# Mutating a minibinder against ribonuclease H

The target is ribonuclease H from Pseudomonadota, an enzyme that cleaves the RNA strand of RNA–DNA hybrids. Its binding site combines aromatic side chains, mostly on helices, with loops rich in glycine and basic residues.

Target sequence: MAERTVIYTDGSCLGNPGPGGWAWLVLAADEVGEAGAGGEARTTNNRMELTAVIKALEARAATEALRICTDSSYVVKGITTWLEGWKRRGWMSAGKKPVANQELWQRLDALAAGRDIDFVWVRGHAGERGNVLADQAAQEQARRHAKGG

Starting binder, 77 residues: EIIERVRDFKFELAPDEDGKQQVLSARIEEAKDSVVIYEVSSRPLDPEDVLEYLLENGVQLGDVPDENIKIIKVPSQ

Modelled complex:
């Protein structure tokens, strides 16, 4: 049986673009384990959502079986539906323009290669504890980067 | 069903082969657990292409699962 480490990720942005934050945290038996967070003074919500997943994957061993929970349809649809087509078509979007955030998507694809990862969409703001905690951490980072400029 | 929010967007797409500007227009009607998107585009786009373009451009669709998102192409003149 595959025991999966459950990680919640979230991104937050006080404007779009604007100060933003990202966070990831391990949740096991309703207890927070290892976590990470950071931010940027000028970014977008989509970039922070992607960065949160990237940072989580960077922090975990490549052999670890993971479940990544996110409330971002952008992230989940990108990973599960669009990524293969983007790679096949040379990273061109449906609007015949380069795929937005291409460098982050390429990094995510490289980090995920060969790993056992289950990407799961969760409803945001529905009280799921891991999502609430990740959201709070990301928002705190966004606020810090608004102050520290 | 009660519509809680309506947003209108107009996006420029890449020009066609003759250099003619292409446009995607979308009206997004949000209810508590569903989203309906009415779109008109000058470039043939299937529903998944419309969704991809909207999400890539930072349009937020709230806390609605994919199966509760419906995209309706509006006939042009």
């Amino acid at each position: 049986m595959a025991e999966r480490t459950v990680i919640y990720t979230d991104g937050s942005c006080l404007g779009n673009p604007g100060p933003g934050g990202w966070a990831w945290l391990v949740l096991a038996a309703d207890e927070v384990g290892e976590a990470g967070a950071g931010g940027e003074a000028r970014t977008t919500n989509n970039r922070m959502e992607l960065t949160a997943v990237i940072k989580a994957l960077e922090a975990r061993a490549a052999t670890e079986a993971l479940r990544i929970c996110t409330d971002s349809s952008y992230v989940v649809k990108g990973i599960t539906t669009w990524l293969e087509g983007w790679k096949r078509r040379g990273w061109m979007s449906a609007g015949k323009k380069p795929v937005a955030n291409q460098e982050l998507w390429q990094r995510l694809d490289a980090l995920a290669a060969g790993r056992d990862i289950d990407f799961v969409w969760v409803r945001g703001h529905a009280g799921e504890r891991g999502n609430v905690l990740a959201d709070q951490a990301a928002q705190e980072q966004a606020r810090r980067h608004a102050k520290g400029g | 069903e009660i519509i809680e929010r309506v947003r209108d967007f107009k996006f420029e797409l890449a020009p066609d082969e003759d250099g003619k500007q292409q446009v995607l227009s979308a009206r997004i009607e949000e209810a508590k657990d569903s989203v309906v998107i009415y779109e008109v585009s000058s470039r043939p786009l299937d529903p998944e292409d419309v969704l991809e373009y909207l999400l890539e451009n930072g349009v937020q669709l709230g806390d609605v699962p994919d199966e509760n998102i419906k995209i309706i192409k509006v006939p042009s003149q």

The binder's first helix lies against the target's Tyr74, Lys77, Trp82 and Trp86, while its loops reach the target loops around Gly95 and Arg123. All structures and outcomes here are computed, not measured. Each round mutates the current lead, the best design so far.

## Round 1: Y53D+L55P

In the binder's helix, Tyr53 rests against the target's Gly95. Leu55 touches target residues Ser73, Tyr74 and Trp82, and its backbone hydrogen-bonds to Asn46.

The predicted effect is strongly negative, and no reliable complex emerges. Proline may distort the helix, and aspartate may be costly to bury, but their effects cannot be separated.

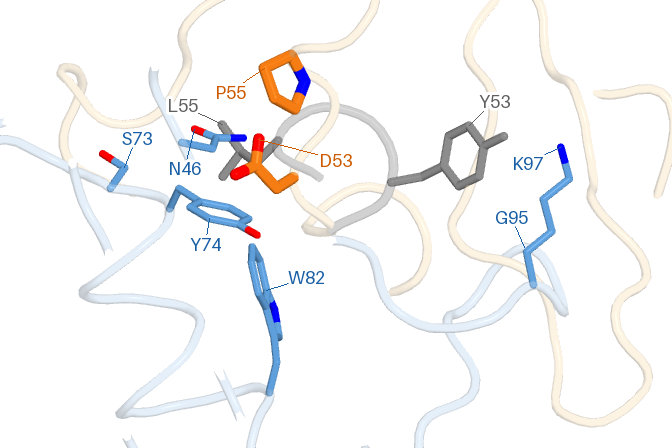
L55P and Y53D overlaid on the lead's pose near target Tyr74, Trp82 and Gly95, with old side chains gray, new ones orange and target residues blue. Throughout, dashed lines are the polar contacts of just the one model drawn; only those that persist from model to model count as bonds in the text.

## Round 2: D33Y+D63S

Both binder aspartates sit in loops. Asp33 forms a salt bridge with the target's Arg123. Asp63 contacts target Arg123, Gly124 and His125, close to the like-charged Asp71.

This variant is predicted to bind much more weakly, and its placement is uncertain. Removing negative charge beside Arg123 may cost more than any relief near Asp71 repays.

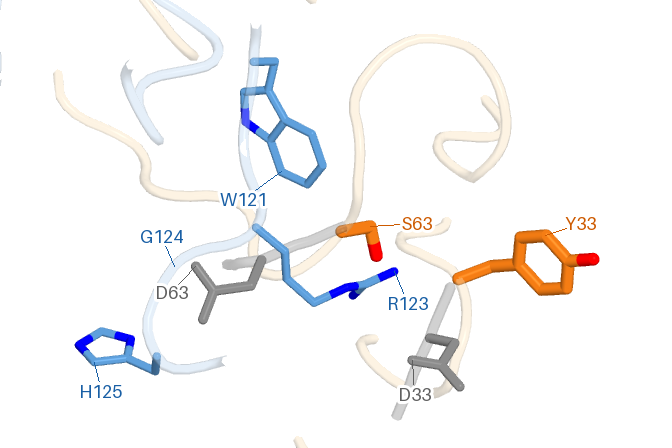
D63S and D33Y on the lead's pose, beside target Trp121, Arg123, Gly124 and His125.

## Round 3: R43S+G58A

The binder's loop residue Arg43 lies against the target's Lys96, another positive charge. Gly58, also in a loop, grazes target Asn16 and Asn46.

The pair is computed to be highly unfavorable, leaving no dependable contacts to inspect. The loop may need glycine's flexibility, or serine may offer too little surface.

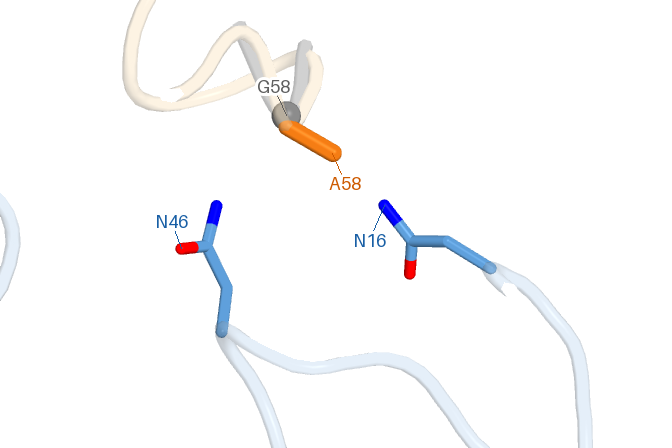
G58A on the lead's pose, near target Asn16 and Asn46.

## Round 4: E12D+D49R+E52A

Glu12, in the binder's first strand, makes a backbone hydrogen bond to target Lys97. In the helix, Asp49 touches target Ala94, while Glu52 lies against Trp82 and Trp86, hydrogen-bonding to the latter.

The combination is predicted to be very harmful, with no clear binding mode. Alanine cannot supply that side-chain bond, and arginine may be repelled by the lysine-bearing target loop.

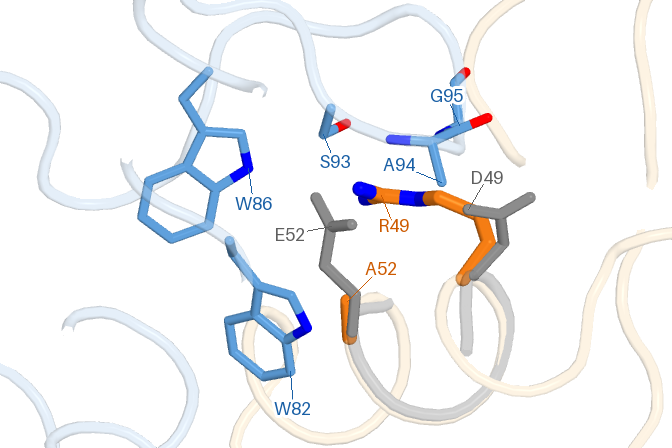
E52A and D49R on the lead's pose, facing target Trp82, Trp86 and Ala94.

## Round 5: E52L+D63N

The binder's Glu52 hydrogen-bonds to target Trp86, and Asp63 to target His125.

The variant is predicted to bind more weakly. Leu52 still touches the tryptophans but loses the hydrogen bond, while Asn63 holds Arg123 and bonds to the Gly124 backbone instead of His125. Elsewhere, binder Leu51 gains contact with Trp82, but Glu48 loses packing against target Thr81 and Trp82, and Arg43 against Lys96. Nonpolar contact alone may be insufficient at position 52, although D63N could share responsibility.

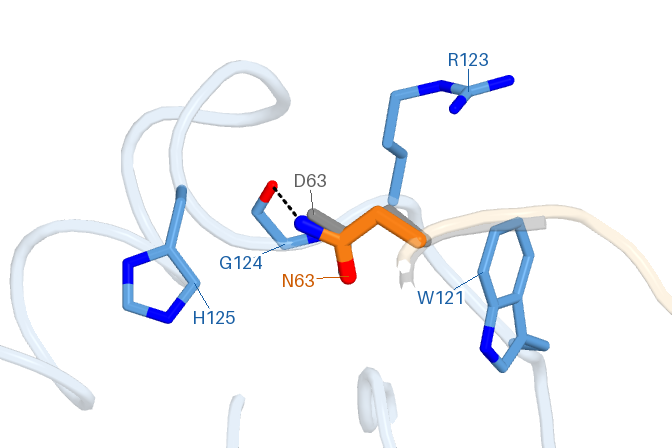
D63N beside target Trp121, Arg123, Gly124 and His125.

## Round 6: A14L+D66R

In the binder's loops, Ala14 pairs backbone to backbone with target Gly95 and touches Lys96, while Asp66 forms a salt bridge with target Lys77.

A large negative effect is predicted, and the docking is unreliable. Arginine probably repels Lys77, and leucine may crowd the paired backbones.

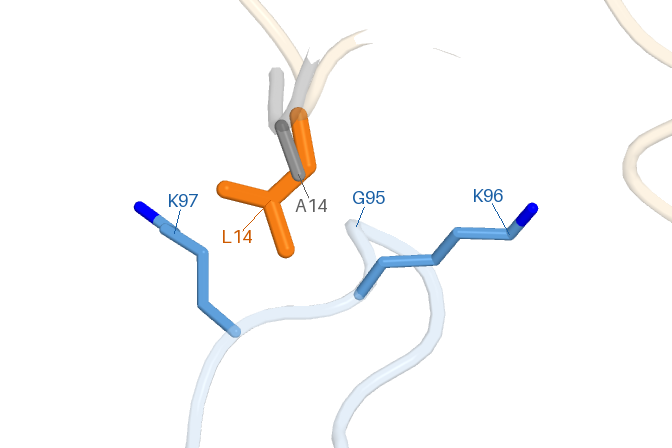
A14L beside target Gly95, Lys96 and Lys97.

## Round 7: R43M+Y53I

The current lead is still the starting binder, whose Arg43 adjoins target Lys96 and whose Tyr53 meets target Gly95.

This variant is predicted to bind much more tightly and becomes the current lead. Ile53 nestles against target Ala94 and Gly95, which Met43 only brushes. Binder Leu13 now reaches Gly95, and Glu52 reaches Ala94. Less charge repulsion and a more compact side chain at position 53 plausibly let the target loop settle closer. Neither mutation is tested alone, and round 3 shows that removing the arginine does not guarantee a gain.

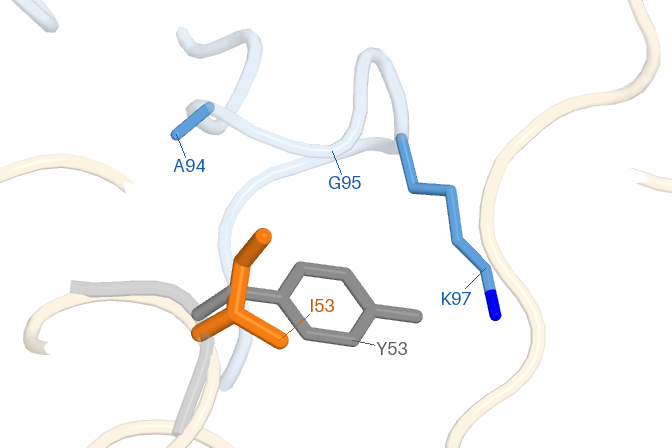
Y53I beside target Ala94, Gly95 and Lys97.

## Round 8: E12D+I53V+D63V

The binder's Glu12 bonds through its backbone to target Lys97, Ile53 covers target Ala94 and Gly95, and Asp63 engages target Arg123 and Gly124.

Together the mutations are computed to be very unfavorable, and no trustworthy arrangement results. Valine may be too short at position 53 or too nonpolar at position 63.

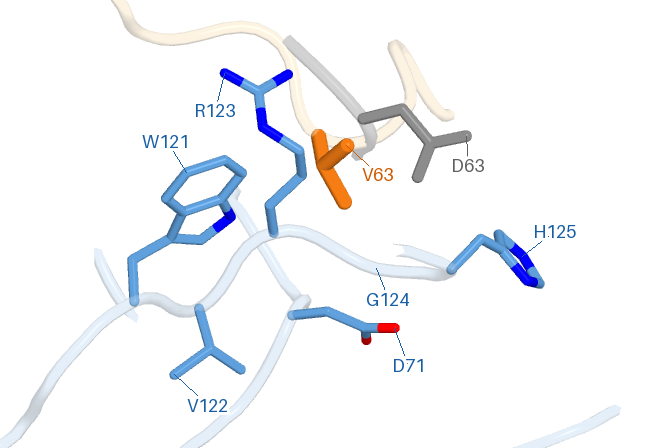
D63V on the lead's pose, near target Asp71, Arg123, Gly124 and His125.

## Round 9: E48Y+E52V

Glu48, in the binder's helix, forms a salt bridge with target Lys77, touches Thr81 and hydrogen-bonds to Trp82. Binder Glu52 bonds to target Trp86 and the Ala94 backbone.

Much weaker binding is predicted, without a settled orientation. The tryptophans' ring NH groups probably favor well-placed acceptors, which valine lacks and tyrosine would position differently.

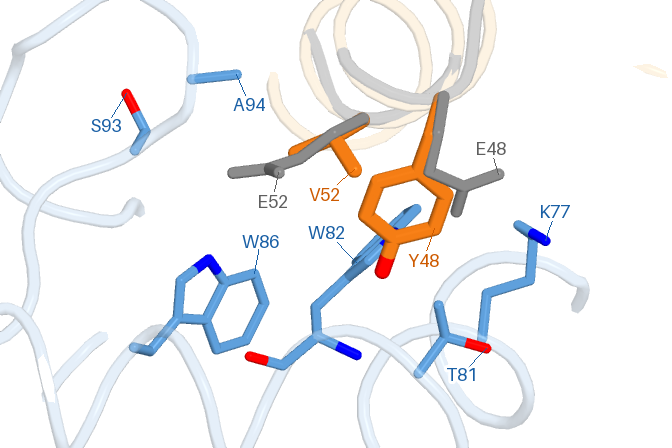
E52V and E48Y on the lead's pose, facing target Lys77, Trp82 and Trp86.

## Round 10: E52A+L55M+D66N

The binder's Glu52 meets target Trp82 and Trp86, Leu55 sits against target Ser73, Tyr74 and Trp82, and Asp66 pairs with target Lys77.

The predicted effect is sharply negative, and the interface is unresolved. Alanine gives up hydrogen bonding and asparagine gives up charge, so methionine's own fit cannot be judged.

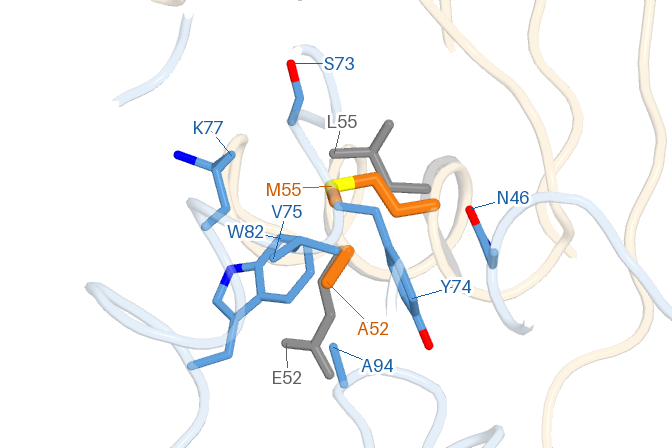
E52A and L55M on the lead's pose, near target Tyr74, Trp82 and Ala94.

## Round 11: A14D+D49R+L61V

The binder's Ala14 and Asp49 contact the target loop from Ala94 to Lys96. Its loop residue Leu61 has no persistent target partner.

This set is predicted to be severely harmful, and the binder cannot be placed with confidence. D49R also appears in round 4, which makes it a suspect, but aspartate could equally disturb the close backbone approach at position 14.

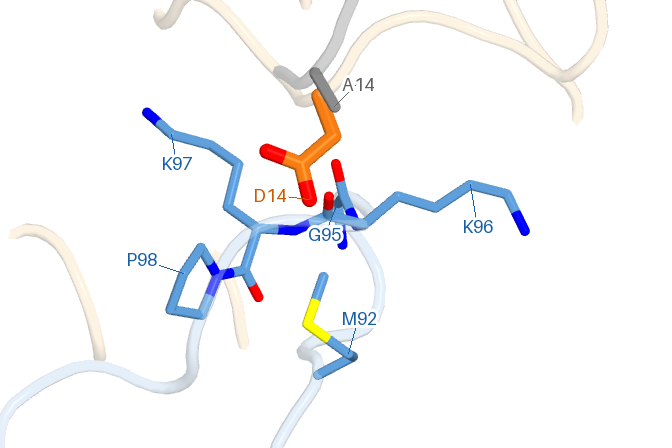
A14D on the lead's pose, beside target Gly95, Lys96 and Lys97.

## Round 12: E48I+L51F+E52I

Along the binder's helix, Glu48 and Glu52 hydrogen-bond to the target's Trp82 and Trp86, respectively, and Leu51 leans on target Lys77.

The change is computed to be strongly unfavorable and yields no convincing complex. As in round 9, this aromatic patch seems to need polar partners as well as packing.

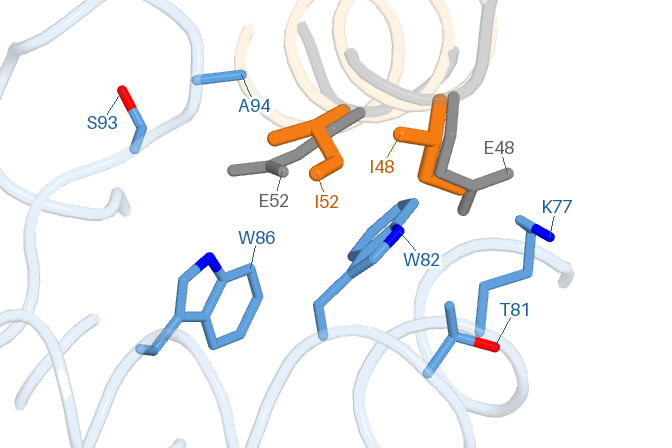
E52I and E48I on the lead's pose, facing target Lys77, Trp82 and Trp86.

## Round 13: L55N+D66E

The binder's Leu55 lies against target Ser73, Tyr74 and Trp82, while Asp66 offsets the charge of target Lys77.

The variant is predicted to bind far more weakly, with its position in doubt. Because D66E preserves charge, losing leucine's nonpolar surface is the likelier cause, though glutamate's extra length could matter.

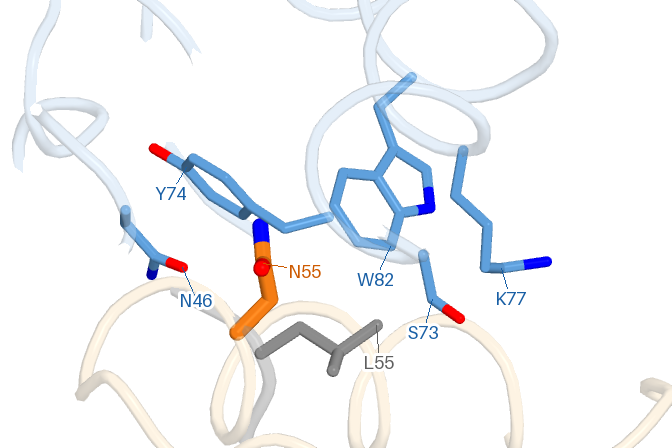
L55N on the lead's pose, among target Asn46, Ser73, Tyr74 and Trp82.

## Round 14: E12D+L13Q+L51E

The binder's Glu12 bonds to target Lys97, its loop residue Leu13 touches target Gly95, and Leu51 flanks target Lys77.

The predicted effect is strongly negative. Asp12 keeps the backbone bond, but Gln13 only skims the target loop. Glu51 gains a salt bridge to Lys77, and binder Glu56 reaches target Ala100. However, binder Glu48 loses its bridge to Lys77 and its bond to Trp82, and Pro65 leaves target Trp121. The new salt bridge may simply compete with an existing one.

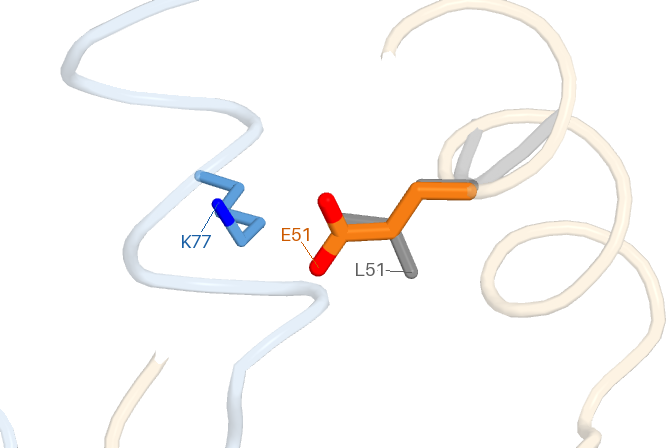
L51E beside target Lys77.

## Round 15: S25E+E52Q+V74L

The binder's Glu52 contacts target Trp82, Trp86 and Ala94. Ser25, in its second strand, and Val74, in a loop, make no lasting target contact.

The combination is predicted to be helpful and becomes the current lead. Gln52 preserves the packing and the hydrogen bonds to Trp86 and the Ala94 backbone, while Glu25 and Leu74 stay out of the interface. Binder Glu56 gains a hydrogen bond to target Ser93, and Ile53 loses contact with Gly95. A neutral amide may be cheaper to bury than a carboxylate, though the other mutations could contribute indirectly.

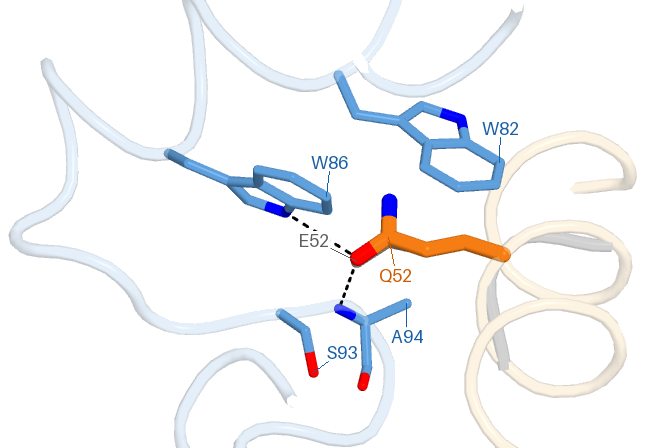
E52Q among target Trp82, Trp86, Ser93 and Ala94.

## Round 16: V23S+Q52E

Val23, in the binder's second strand, has no regular target contact. Gln52 bonds to target Trp86 and Ala94.

The pair is computed to be highly unfavorable, with no well-defined docking. Earlier leads accommodate Glu52, so its return seems an incomplete explanation. Serine may also weaken the binder's sheet.

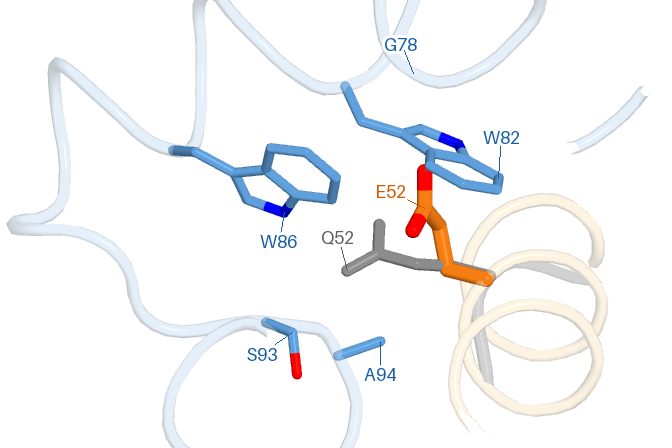
Q52E on the lead's pose, near target Gly78, Trp82, Trp86 and Ala94.

## Round 17: E39A+Q52E

Glu39, in the binder's third strand, lacks a stable target partner, while Gln52 sits against target Trp82, Trp86 and Ala94.

These mutations are predicted to be very harmful, and the binding geometry is uncertain. A second loss involving Q52E supports glutamine here, but the mutation is again accompanied, and contacts do not explain the size of the drop.

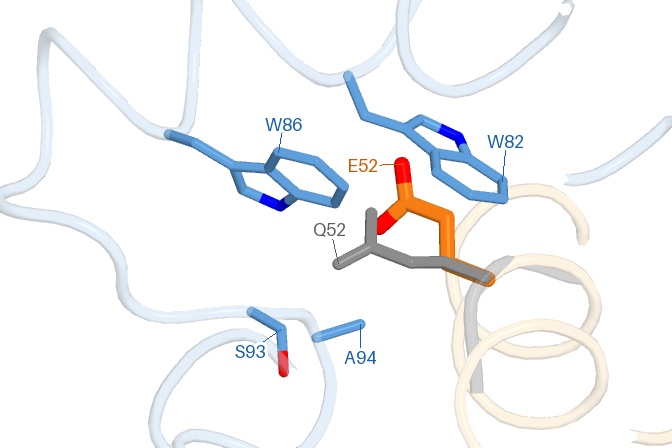
Q52E on the lead's pose, facing target Trp82, Trp86, Ser93 and Ala94.

## Round 18: P15K+A26V

Neither Pro15, in a binder loop, nor Ala26, in the second strand, consistently touches the target.

The pair is predicted to be harmless but brings no clear gain, so the current lead stays. Binder Gln52 adds a hydrogen bond to target Ser93. Both new side chains remain outside the interface, which probably explains the tolerance.

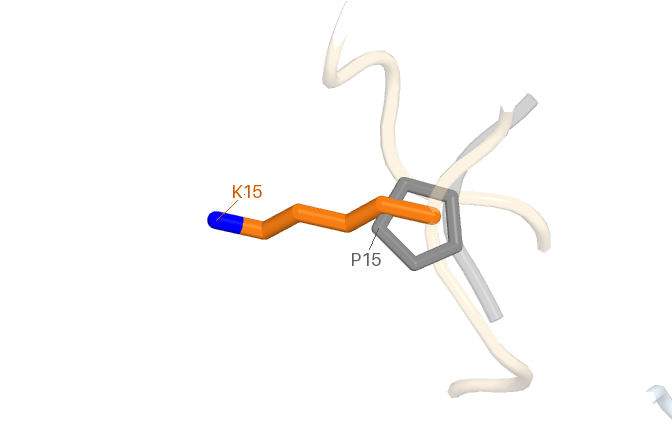
P15K, with no target residue near enough to draw.

## What this target wants from a binder

The best design comes from round 15 and carries S25E+R43M+E52Q+Y53I+V74L. It is predicted to bind much more tightly than the starting binder, through a confidently modelled interface.

Final sequence: EIIERVRDFKFELAPDEDGKQQVLEARIEEAKDSVVIYEVSSMPLDPEDVLQILLENGVQLGDVPDENIKIIKLPSQ

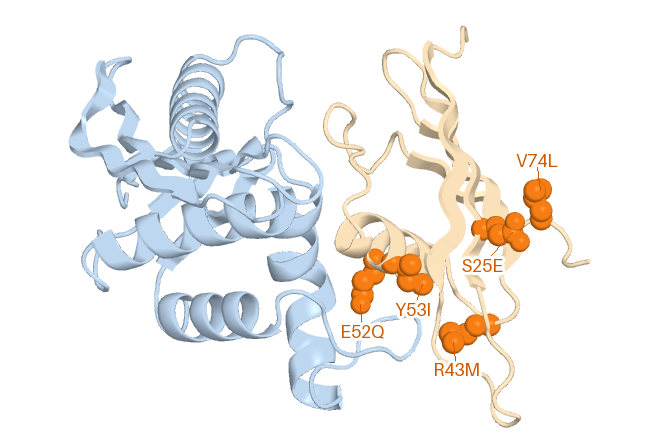
The final complex, with the target pale blue, the binder pale orange and side chains that differ from the start as orange spheres.

The predictions favor a helix that combines packing with hydrogen bonding. Binder Glu48 supplies an acid for target Lys77 and Trp82, and Gln52 a neutral polar group for Trp86 and Ala94. Leucines at positions 51 and 55 provide nonpolar contact, while Glu56 bonds to target Ser93 and Ala100.

Against the target loop from Ala94 to Lys97, the favored binder offers backbone hydrogen bonds from Glu12 and a small Ala14, nonpolar side chains at positions 13, 43 and 53, and Asp49 alongside. At the edges, binder Asp33 and Asp66 pair with target Arg123 and Lys77, while Asp63 and Pro65 hold the target segment from Trp121 to Gly124.

The predictions disfavor positive charges facing the target's lysines, nonpolar replacements at positions 48 and 52, proline or asparagine at position 55, and a competing acid at position 51. Because every round combines mutations, these preferences for individual positions remain inferences.